Fitting a minibinder to a phospholipase D family protein

A tyrosine at the very end of the target chain stood out at this site, lying beside a helical surface of hydrophobic and polar side chains. The target was a phospholipase D family protein from Enterobacterales, and its partner was an 89-residue minibinder.

Target sequence: MFNNKTILTLSLLAILNASPAYALSLSDIVDSAKQALTKNSESDENQNSMESTSHSYNDAVGESRIAIGFSPEGSAQKAILDLINSAKKEIRLAAYSFTSPEVVKALIQAKHRGVDVKLVVDYKGNMGKSSIAAMNLIVNTGIPIRTIQKYAIHHDKFIIVDRVSVETGSFNYSRSANSRNSENAIVLYNMPQVASQFLSHWTSRWNDGTPWKSTY

Starting binder: DDDDEDEAYDALIDAFKVKDKEEKKRRLYEVLRRYFGYGPGFLADLAVIVFDDDDDDDDDARRTIIFSLVARRSKNGARAVDELERRLR

Structure prediction before any mutation:
């Protein structure tokens, strides 16, 4: 089982300079993830020797792991697509620029598998032709998508899968982010306390969004 | 009426058997336009995502997208997908 302190420290990965109150180094985050993984393994062993009912919420969670990718070499997009393709129950996506045919296809394929998919994206950052095409296809295949204008920029770029896994990083969901830009993406598999923090944030932004209606 | 969607399903299956990518696209678009009311503007935008390269590896994704669009507007709803999958085999 992951503890809340370990998960919260992973949520602060983007902070580069430390202060004792809230900033973390990457090595601290990796150590915290390893510690949470050890506790999760011990809880599974304890579940076998103690009581199964006290650990029922962890029965669906696999072992924690981290996948990391970069652009333009393709490993960032691969990590993102692998996460989407692993989804069994739900996907919650927040984006700035949303144009990627590869990500759109993967989301629609997840919907076809029965995954509950919902998206919230920036309004102004998606008024170009490629974004409108992506959003129109998404909504016409039955995936709810909302645009948000409340903030100067909705600059989030993260994906939550099955309430337990999260992708985050610099990668806008675009072909440029895959093939032209220098980007990073990290996937935190099976870290439910991290995922719950991102899901709370996602839900706030979703509630501020406006449903996108196909322009057709 | 039932004959119209039956004709559309057969046309979709036949279109997916076409090897030439441009002819496959033309036939798929004609079915979406004629039988399911998708306009030419939407179909042009669809091409940016579904037919934007010669990616034969994406035939499953292409089929899934087209079948989802059909189901969205079919009177048979999600059962349209089951029927189309059956006819593919």
């Amino acid at each position: 089982m992951f503890n809340n302190k370990t998960i919260l420290t992973l949520s602060l990965l983007a902070i580069l300079n430390a202060s004792p109150a809230y900033a973390l180094s990457l090595s601290d985050i990796v150590d915290s993830a390893k510690q949470a993984l050890t506790k999760n393994s011990e809880s599974d062993e304890n579940q076998n020797s103690m009581e199964s009912t006290s650990h029922s919420y962890n029965d669906a969670v696999g072992e924690s792991r981290i996948a990391i990718g970069f652009s333009p070499e393709g490993s960032a997009q691969k990590a993102i697509l692998d996460l989407i393709n692993s989804a069994k129950k739900e996907i919650r996506l927040a984006a700035y620029s949303f144009t990627s045919p590869e990500v759109v296809k993967a989301l629609i394929q997840a919907k076809h598998r029965g995954v509950d998919v919902k998206l919230v994206v920036d309004y102004k950052g998606n008024m170009g032709k490629s974004s409108i095409a992506a959003m129109n296809l998404i909504v016409n295949t039955g995936i709810p998508i909302r645009t948000i204008q409340k903030y100067a920029i909705h600059h989030d770029k993260f994906i939550i899968v099955d309430r337990v896994s999260v992708e985050t990083g610099s990668f806008n969901y675009s072909r440029s982010a895959n093939s032209r830009n220098s980007e990073n993406a990290i996937v935190l598999y099976n870290m439910p306390q991290v995922a719950s923090q991102f899901l709370s944030h996602w839900t706030s932004r979703w509630n501020d969004g406006t449903p996108w209606k196909s322009t057709y | 009426d039932d004959d119209d969607e039956d004709e559309a399903y057969d046309a979709l299956i036949d279109a997916f058997k076409v090897k030439d990518k441009e002819e496959k696209k033309r036939r798929l678009y004609e079915v979406l336009r004629r039988y399911f009311g998708y306009g030419p503007g939407f179909l042009a935008d669809l091409a940016v995502i579904v037919f934007d390269d010669d990616d034969d590896d994406d035939d499953d994704a292409r089929r899934t997208i087209i079948f989802s669009l059909v189901a969205r507007r079919s009177k048979n709803g999600a059962r349209a997908v089951d029927e189309l999958e059956r006819r593919l085999r």

The binder began with helices 3 and 4 against the target. Each trial made one or more swaps in the working design, meaning the best binder so far. Residues cited with numbers above 89 belong to the target, and the rest to the binder. All structures and outcomes here were computed from predicted interfaces, and none was measured.

Trial 1. The swap p.Ile65Thr changed a helix 4 residue that rested against the target's Lys105, Ile108 and Leu137. The variant was predicted to bind about as well, and Ile65 stayed. The smaller, more polar threonine reached only Ile108. Elsewhere, binder Ile49 lost Lys105 and Phe42 lost Asn136, while Phe67 met target His112, which may have offset the losses.

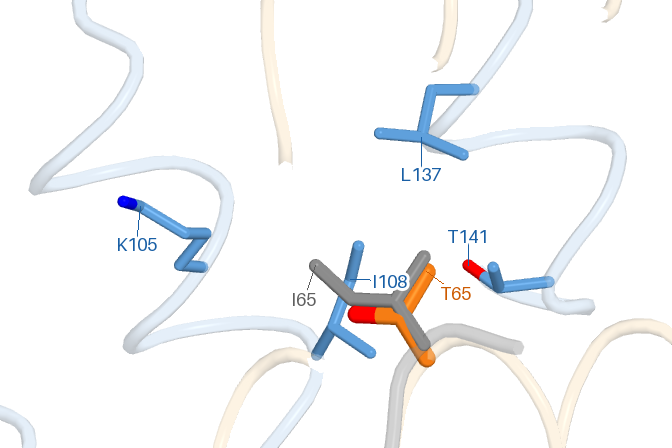
The p.Ile65Thr swap, with the old side chain in gray, the new one in orange, and target Lys105, Ile108, Leu137 and Thr141 in blue. Dashes in these pictures mark polar contacts in a single prediction; the discussion ignores those that don't recur across predictions.

Trial 2. In a binder loop, p.Asp52Gln replaced an aspartate that formed a salt bridge with target Arg175. Predicted binding was essentially unchanged, and the swap was not kept. Glutamine made a hydrogen bond to the same arginine, and binder Phe42 lost touch with Asn136. A neutral polar partner for Arg175 apparently served about as well as a charged one.

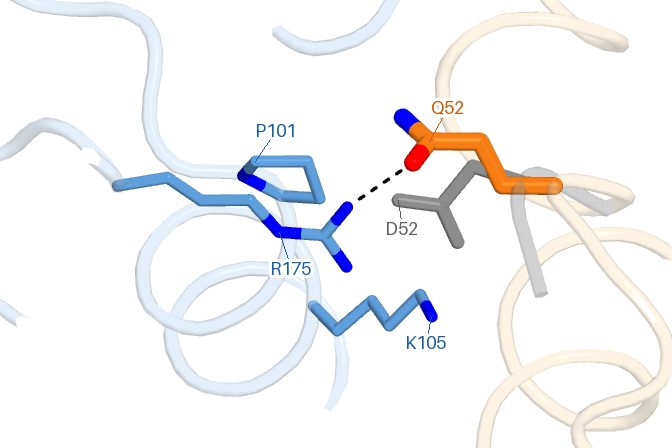
The p.Asp52Gln swap beside target Pro101, Lys105 and Arg175.

Trial 3. The swaps p.Tyr38Leu and p.Val81Asn altered a loop tyrosine that grazed target Asn140 and a helix 5 valine that grazed His112. This variant was expected to be a weaker binder and was set aside. The model could not place it reliably on the target. Such faint original contacts did not explain the decline, though either swap might have disturbed the binder's own packing.

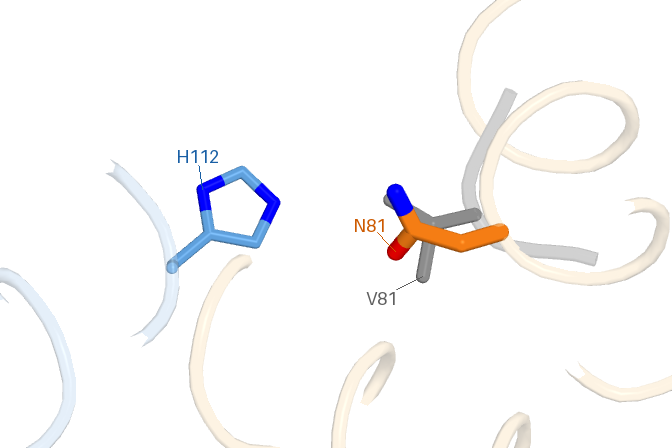
The p.Val81Asn swap near target His112.

Trial 4. This trial combined p.Asp45Pro, p.Asp58Leu, p.Asp60Tyr and p.Arg72Leu. Asp45, in helix 3, lay against target Ala133 and Tyr216 and hydrogen-bonded to that terminal tyrosine, while loop residue Asp58 formed a salt bridge with Lys105. In helix 4, Asp60 brushed Gln109 and Arg72 leaned on Asn140. By the model, the result was less likely to bind, so it was dropped. No dependable bound structure emerged. Proline can disrupt a helix and leucine cannot form a salt bridge, but no one swap could be blamed.

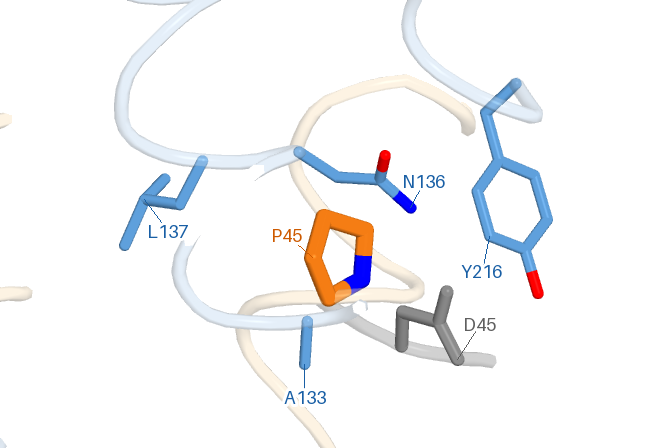
The p.Asp45Pro swap with target Ala133, Asn136, Leu137 and Tyr216.

Trial 5. Here p.Val50Glu in helix 3 joined p.Asp60Tyr, p.Leu69Phe and p.Arg73Ser in helix 4. Leu69 sat against the target's Leu137, Asn140 and Thr141. The others made only glancing contact: Val50 with Lys105 and Leu137, Asp60 with Gln109, and Arg73 with Asn140. The combination was predicted to bind worse and was discarded. Its position on the target was uncertain. A bulkier ring at 69 or a new charge near hydrophobic Leu137 could have been responsible.

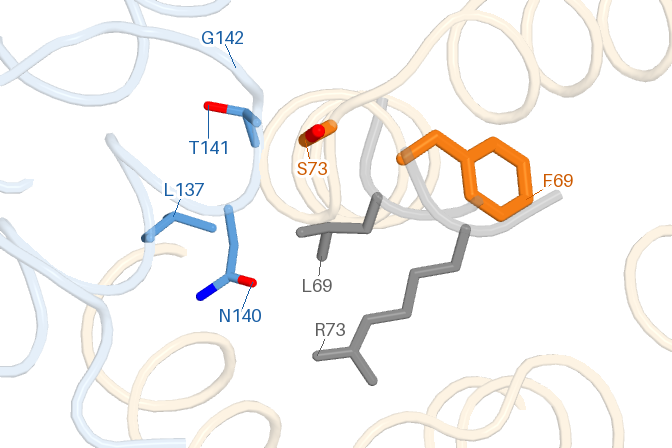
The p.Leu69Phe and p.Arg73Ser swaps, overlaid on the earlier design's pose, with target Leu137, Asn140, Thr141 and Gly142.

Trial 6. The pair p.Phe42Tyr and p.Ala61Leu enlarged one residue on each contacting helix. Phe42, in helix 3, nestled among target Asn136, Leu137, Asn140 and Tyr216, and Ala61, in helix 4, touched Lys105 and Gln109. The model rated the variant less likely to bind, leaving the working design as it was. There was no trustworthy complex to inspect. Burying a hydroxyl can be costly, and leucine may have been too large for alanine's space.

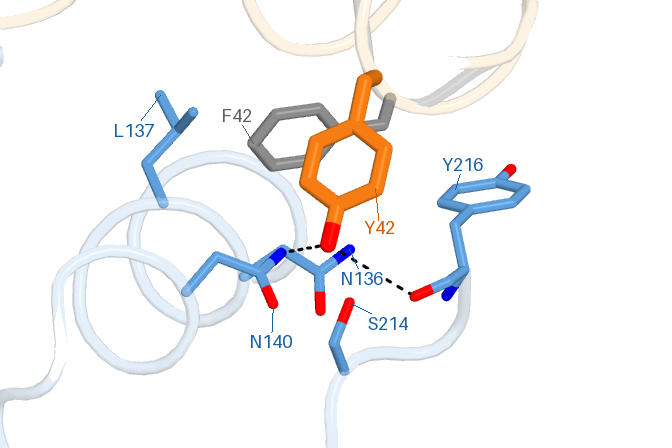
The p.Phe42Tyr swap among target Asn136, Leu137, Asn140, Ser214 and Tyr216.

Trial 7. On its own, p.Asp45Ile replaced the helix 3 aspartate that touched target Ala133 and hydrogen-bonded to Tyr216. The variant was predicted to bind far worse, and Asp45 remained. The model found no convincing way to seat it. Isoleucine's branched, nonpolar side chain cannot make hydrogen bonds, so losing the polar link to Tyr216 was a likely cause, perhaps along with a poorer shape.

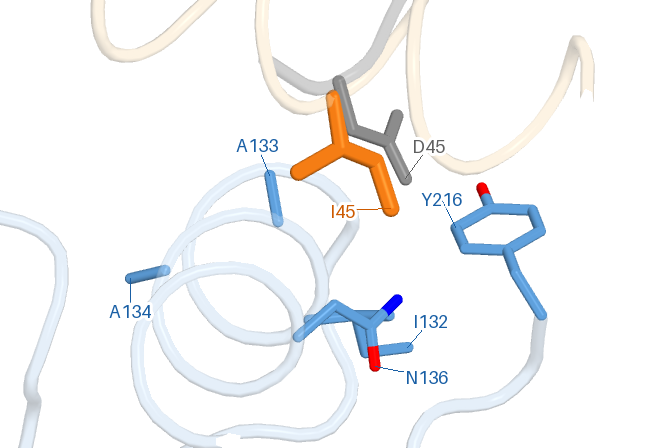
The p.Asp45Ile swap, superimposed on the earlier design's pose, with target Ile132, Ala133, Ala134, Asn136 and Tyr216.

Trial 8. Both p.Thr64Ala and p.Arg72Gln fell in helix 4, where Thr64 met target Gln109 and His112, and Arg72 met Asn140. The outcome was expected to be a stronger binder, and it became the working design. Ala64 kept both partners, while Gln72 lay against Thr141 and Gly142 instead. Binder Phe67 gained contact with His112, and Ile49 let go of Val104 and Lys105. Shorter side chains may have let helix 4 settle more comfortably, though neither swap was tested alone.

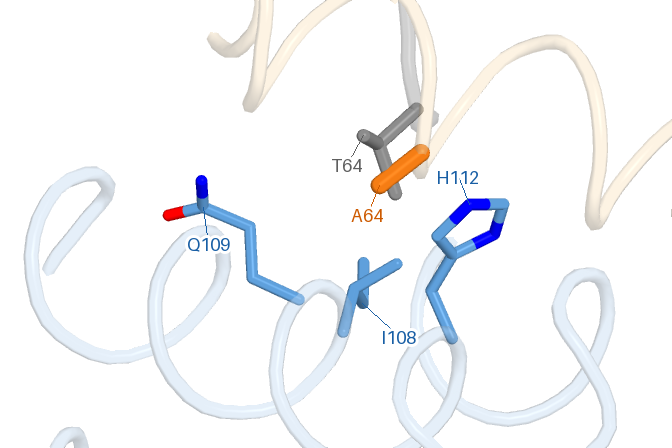
The p.Thr64Ala swap facing target Ile108, Gln109 and His112.

Trial 9. With p.Tyr38Phe, the loop tyrosine that skimmed target Asn140 gave up its hydroxyl. This design was more likely to bind, by the model, and was carried forward. Phenylalanine touched Asn140 just as lightly, so the contacts did not explain the gain. A nonpolar ring may have suited the loop, a reading compatible with trial 3, where leucine removed the ring but came with a second swap.

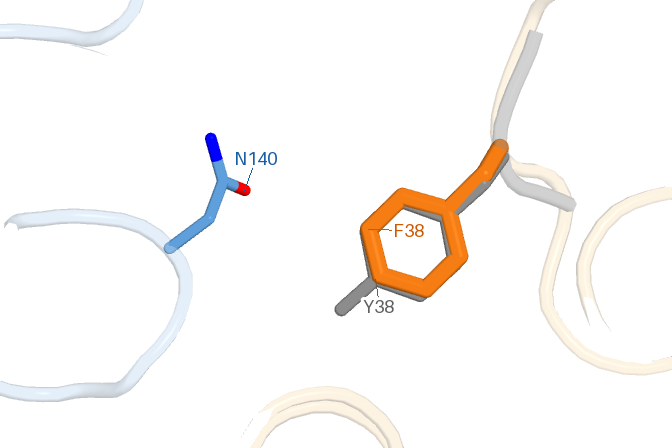
The p.Tyr38Phe swap next to target Asn140.

Trial 10. The swaps p.Phe42Thr and p.Ala61Asn introduced two polar side chains. In the working design, Phe42 contacted target Leu137, Asn140 and Tyr216, and Ala61 contacted Gln109. A far weaker binder was expected, and neither swap was adopted. The bound arrangement could not be modelled with confidence. Threonine probably could not cover the surface that the ring had, although asparagine at 61 may have contributed.

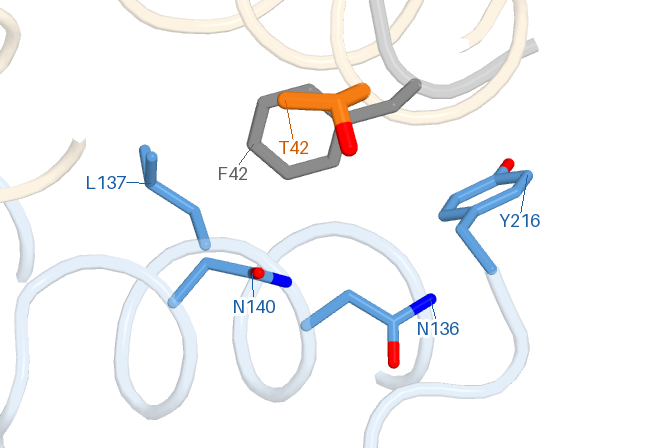
The p.Phe42Thr swap, placed on the earlier design's pose, with target Asn136, Leu137, Asn140 and Tyr216.

Trial 11. Within helix 3, p.Phe42Ala was paired with p.Ile49Leu. Phe42 spanned the target's Leu137, Asn140 and Tyr216, while Ile49 rested on Pro101, Ala133 and Leu137. The pair was predicted to bind much worse and was left behind. Ala42 retained only Tyr216, and Leu49 traded Ala133 for Val104. Binder Asp45 gained a hydrogen bond to Asn136 and Val48 reached Ala133, but the Asp52 salt bridge to Arg175 and the Phe67 contact with His112 disappeared. Losing the ring over Leu137 was a plausible cause, though it could not be separated from the change at 49.

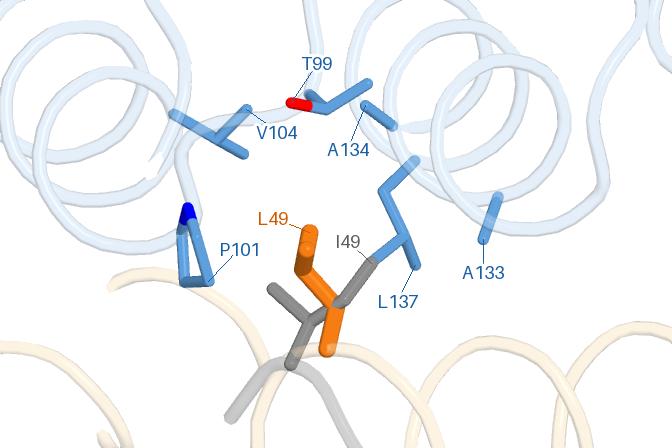
The p.Ile49Leu swap among target Thr99, Pro101, Val104, Ala133, Ala134 and Leu137.

Trial 12. The swaps p.Arg33Ala in helix 2 and p.Ala47Ser in helix 3 changed residues with no consistent target contact. The variant was predicted to bind better, and both swaps entered the working design. Neither new residue engaged the target steadily, so the benefit was presumably indirect, perhaps through the binder's fold or charge.

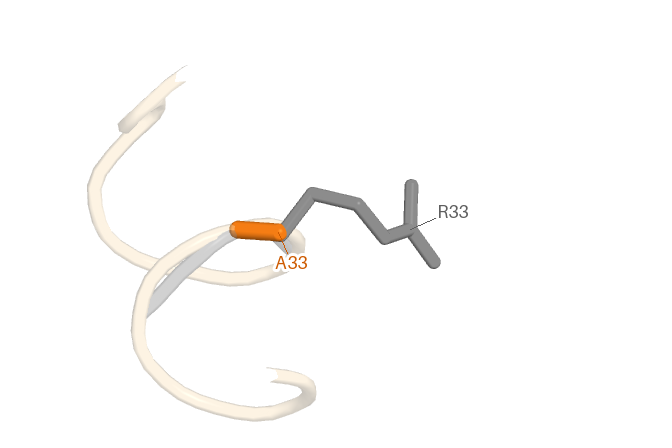
The p.Arg33Ala swap, with no target residue near enough to be drawn.

Trial 13. This trial joined p.Asp45Ala with p.Ala61Leu. Asp45 still touched target Ala133 and hydrogen-bonded to Tyr216, while Ala61 lay against Lys105 and Gln109. The model made binding far less likely, and the working design stood. No reliable placement was found. Alanine, like isoleucine at 45, lacked a hydrogen-bonding side chain, but Leu61 had also featured in the setback of trial 6, so either could have mattered.

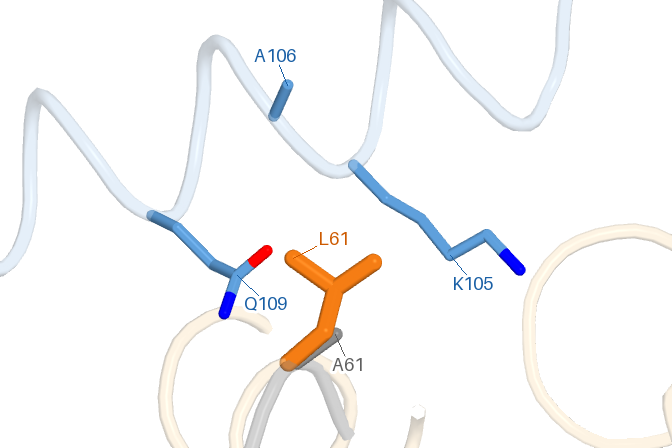
The p.Ala61Leu swap, overlaid on the earlier design's pose, with target Lys105, Ala106 and Gln109.

Trial 14. The swaps were p.Arg34Lys in helix 2, p.Arg62Ile and p.Ile66Val in helix 4, and p.Ala78Pro in helix 5. None of the old residues had a steady partner on the target. Together they were expected to yield a stronger binder, and all were kept. The replacements likewise made no lasting contact, but binder Phe38 now settled against Asn140 while Leu69 lost Leu137. This suggested a small adjustment of the fold that could not be traced to one swap.

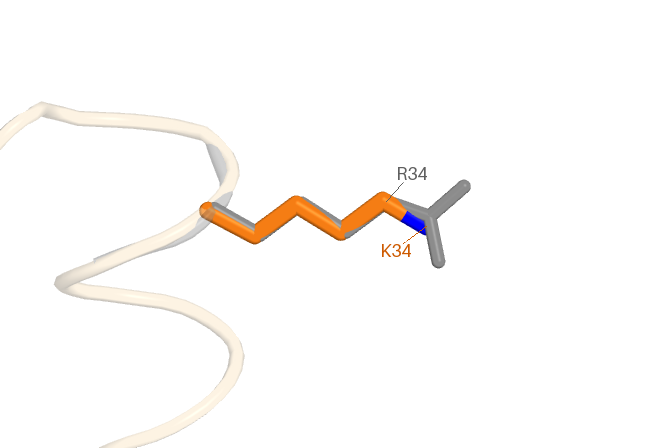
The p.Arg34Lys swap, with no target residue within drawing range.

Trial 15. This set comprised p.Phe38Trp, p.Gly41Leu, p.Asp60Asn and p.Ala64Gln. Loop residue Phe38 rested on target Asn140, and Gly41 in helix 3 grazed Tyr216. In helix 4, Asp60 brushed Gln109 and Ala64 sat against Gln109 and His112. The variant was predicted to bind far worse and was not retained. Its docking was too uncertain to read contacts from. Added bulk at 38, 41 or 64 may have crowded the interface.

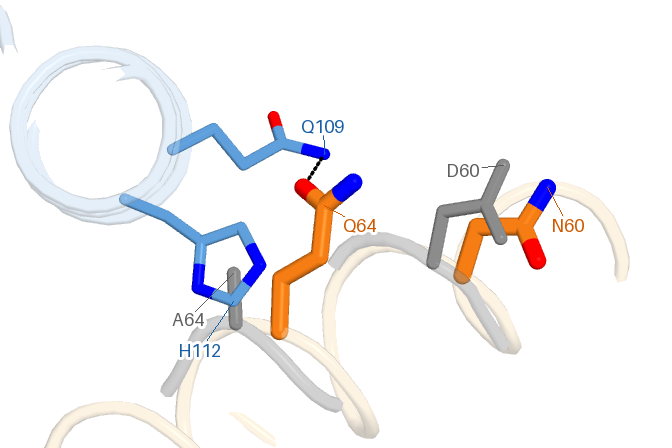
The p.Ala64Gln and p.Asp60Asn swaps with target Gln109 and His112.

The best design overall came from trial 14 and was predicted to bind far better than the start, with a confidently modelled interface. It carried p.Arg33Ala, p.Arg34Lys, p.Tyr38Phe, p.Ala47Ser, p.Arg62Ile, p.Thr64Ala, p.Ile66Val, p.Arg72Gln and p.Ala78Pro.

Final binder: DDDDEDEAYDALIDAFKVKDKEEKKRRLYEVLAKYFGFGPGFLADLSVIVFDDDDDDDDDAIRAIVFSLVAQRSKNGPRAVDELERRLR

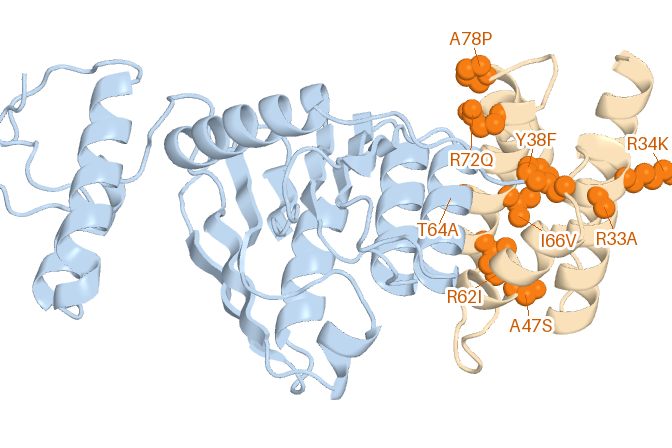
The whole final complex, with the target in pale blue, the binder in pale orange, and side chains that differ from the start as orange spheres.

Against this target, the predictions favored a helix 3 that met Tyr216 with a hydrogen-bonding aspartate at 45 and a phenylalanine at 42, with Phe42, Leu46 and Ile49 forming a hydrophobic cover for Leu137. The case for Asp45 was clearest, since it was replaced alone. On helix 4, they favored small alanines at 61 and 64 facing Gln109 and a glutamine at 72 beside Thr141 and Gly142, though that evidence came from combined swaps. Binder Ile65, Phe67, Ser68 and Leu69 filled out that face, with threonine tolerated at 65. Around the edge, Asp58, Arg73 and Glu85 made polar links to target Lys105, Asn140 and His112, respectively, and phenylalanine was preferred to tyrosine at 38.

The predictions also rewarded some changes away from the interface. They disfavored designs that put a nonpolar residue at 45, replaced Phe42, or added bulk at the small positions 41, 61 and 64.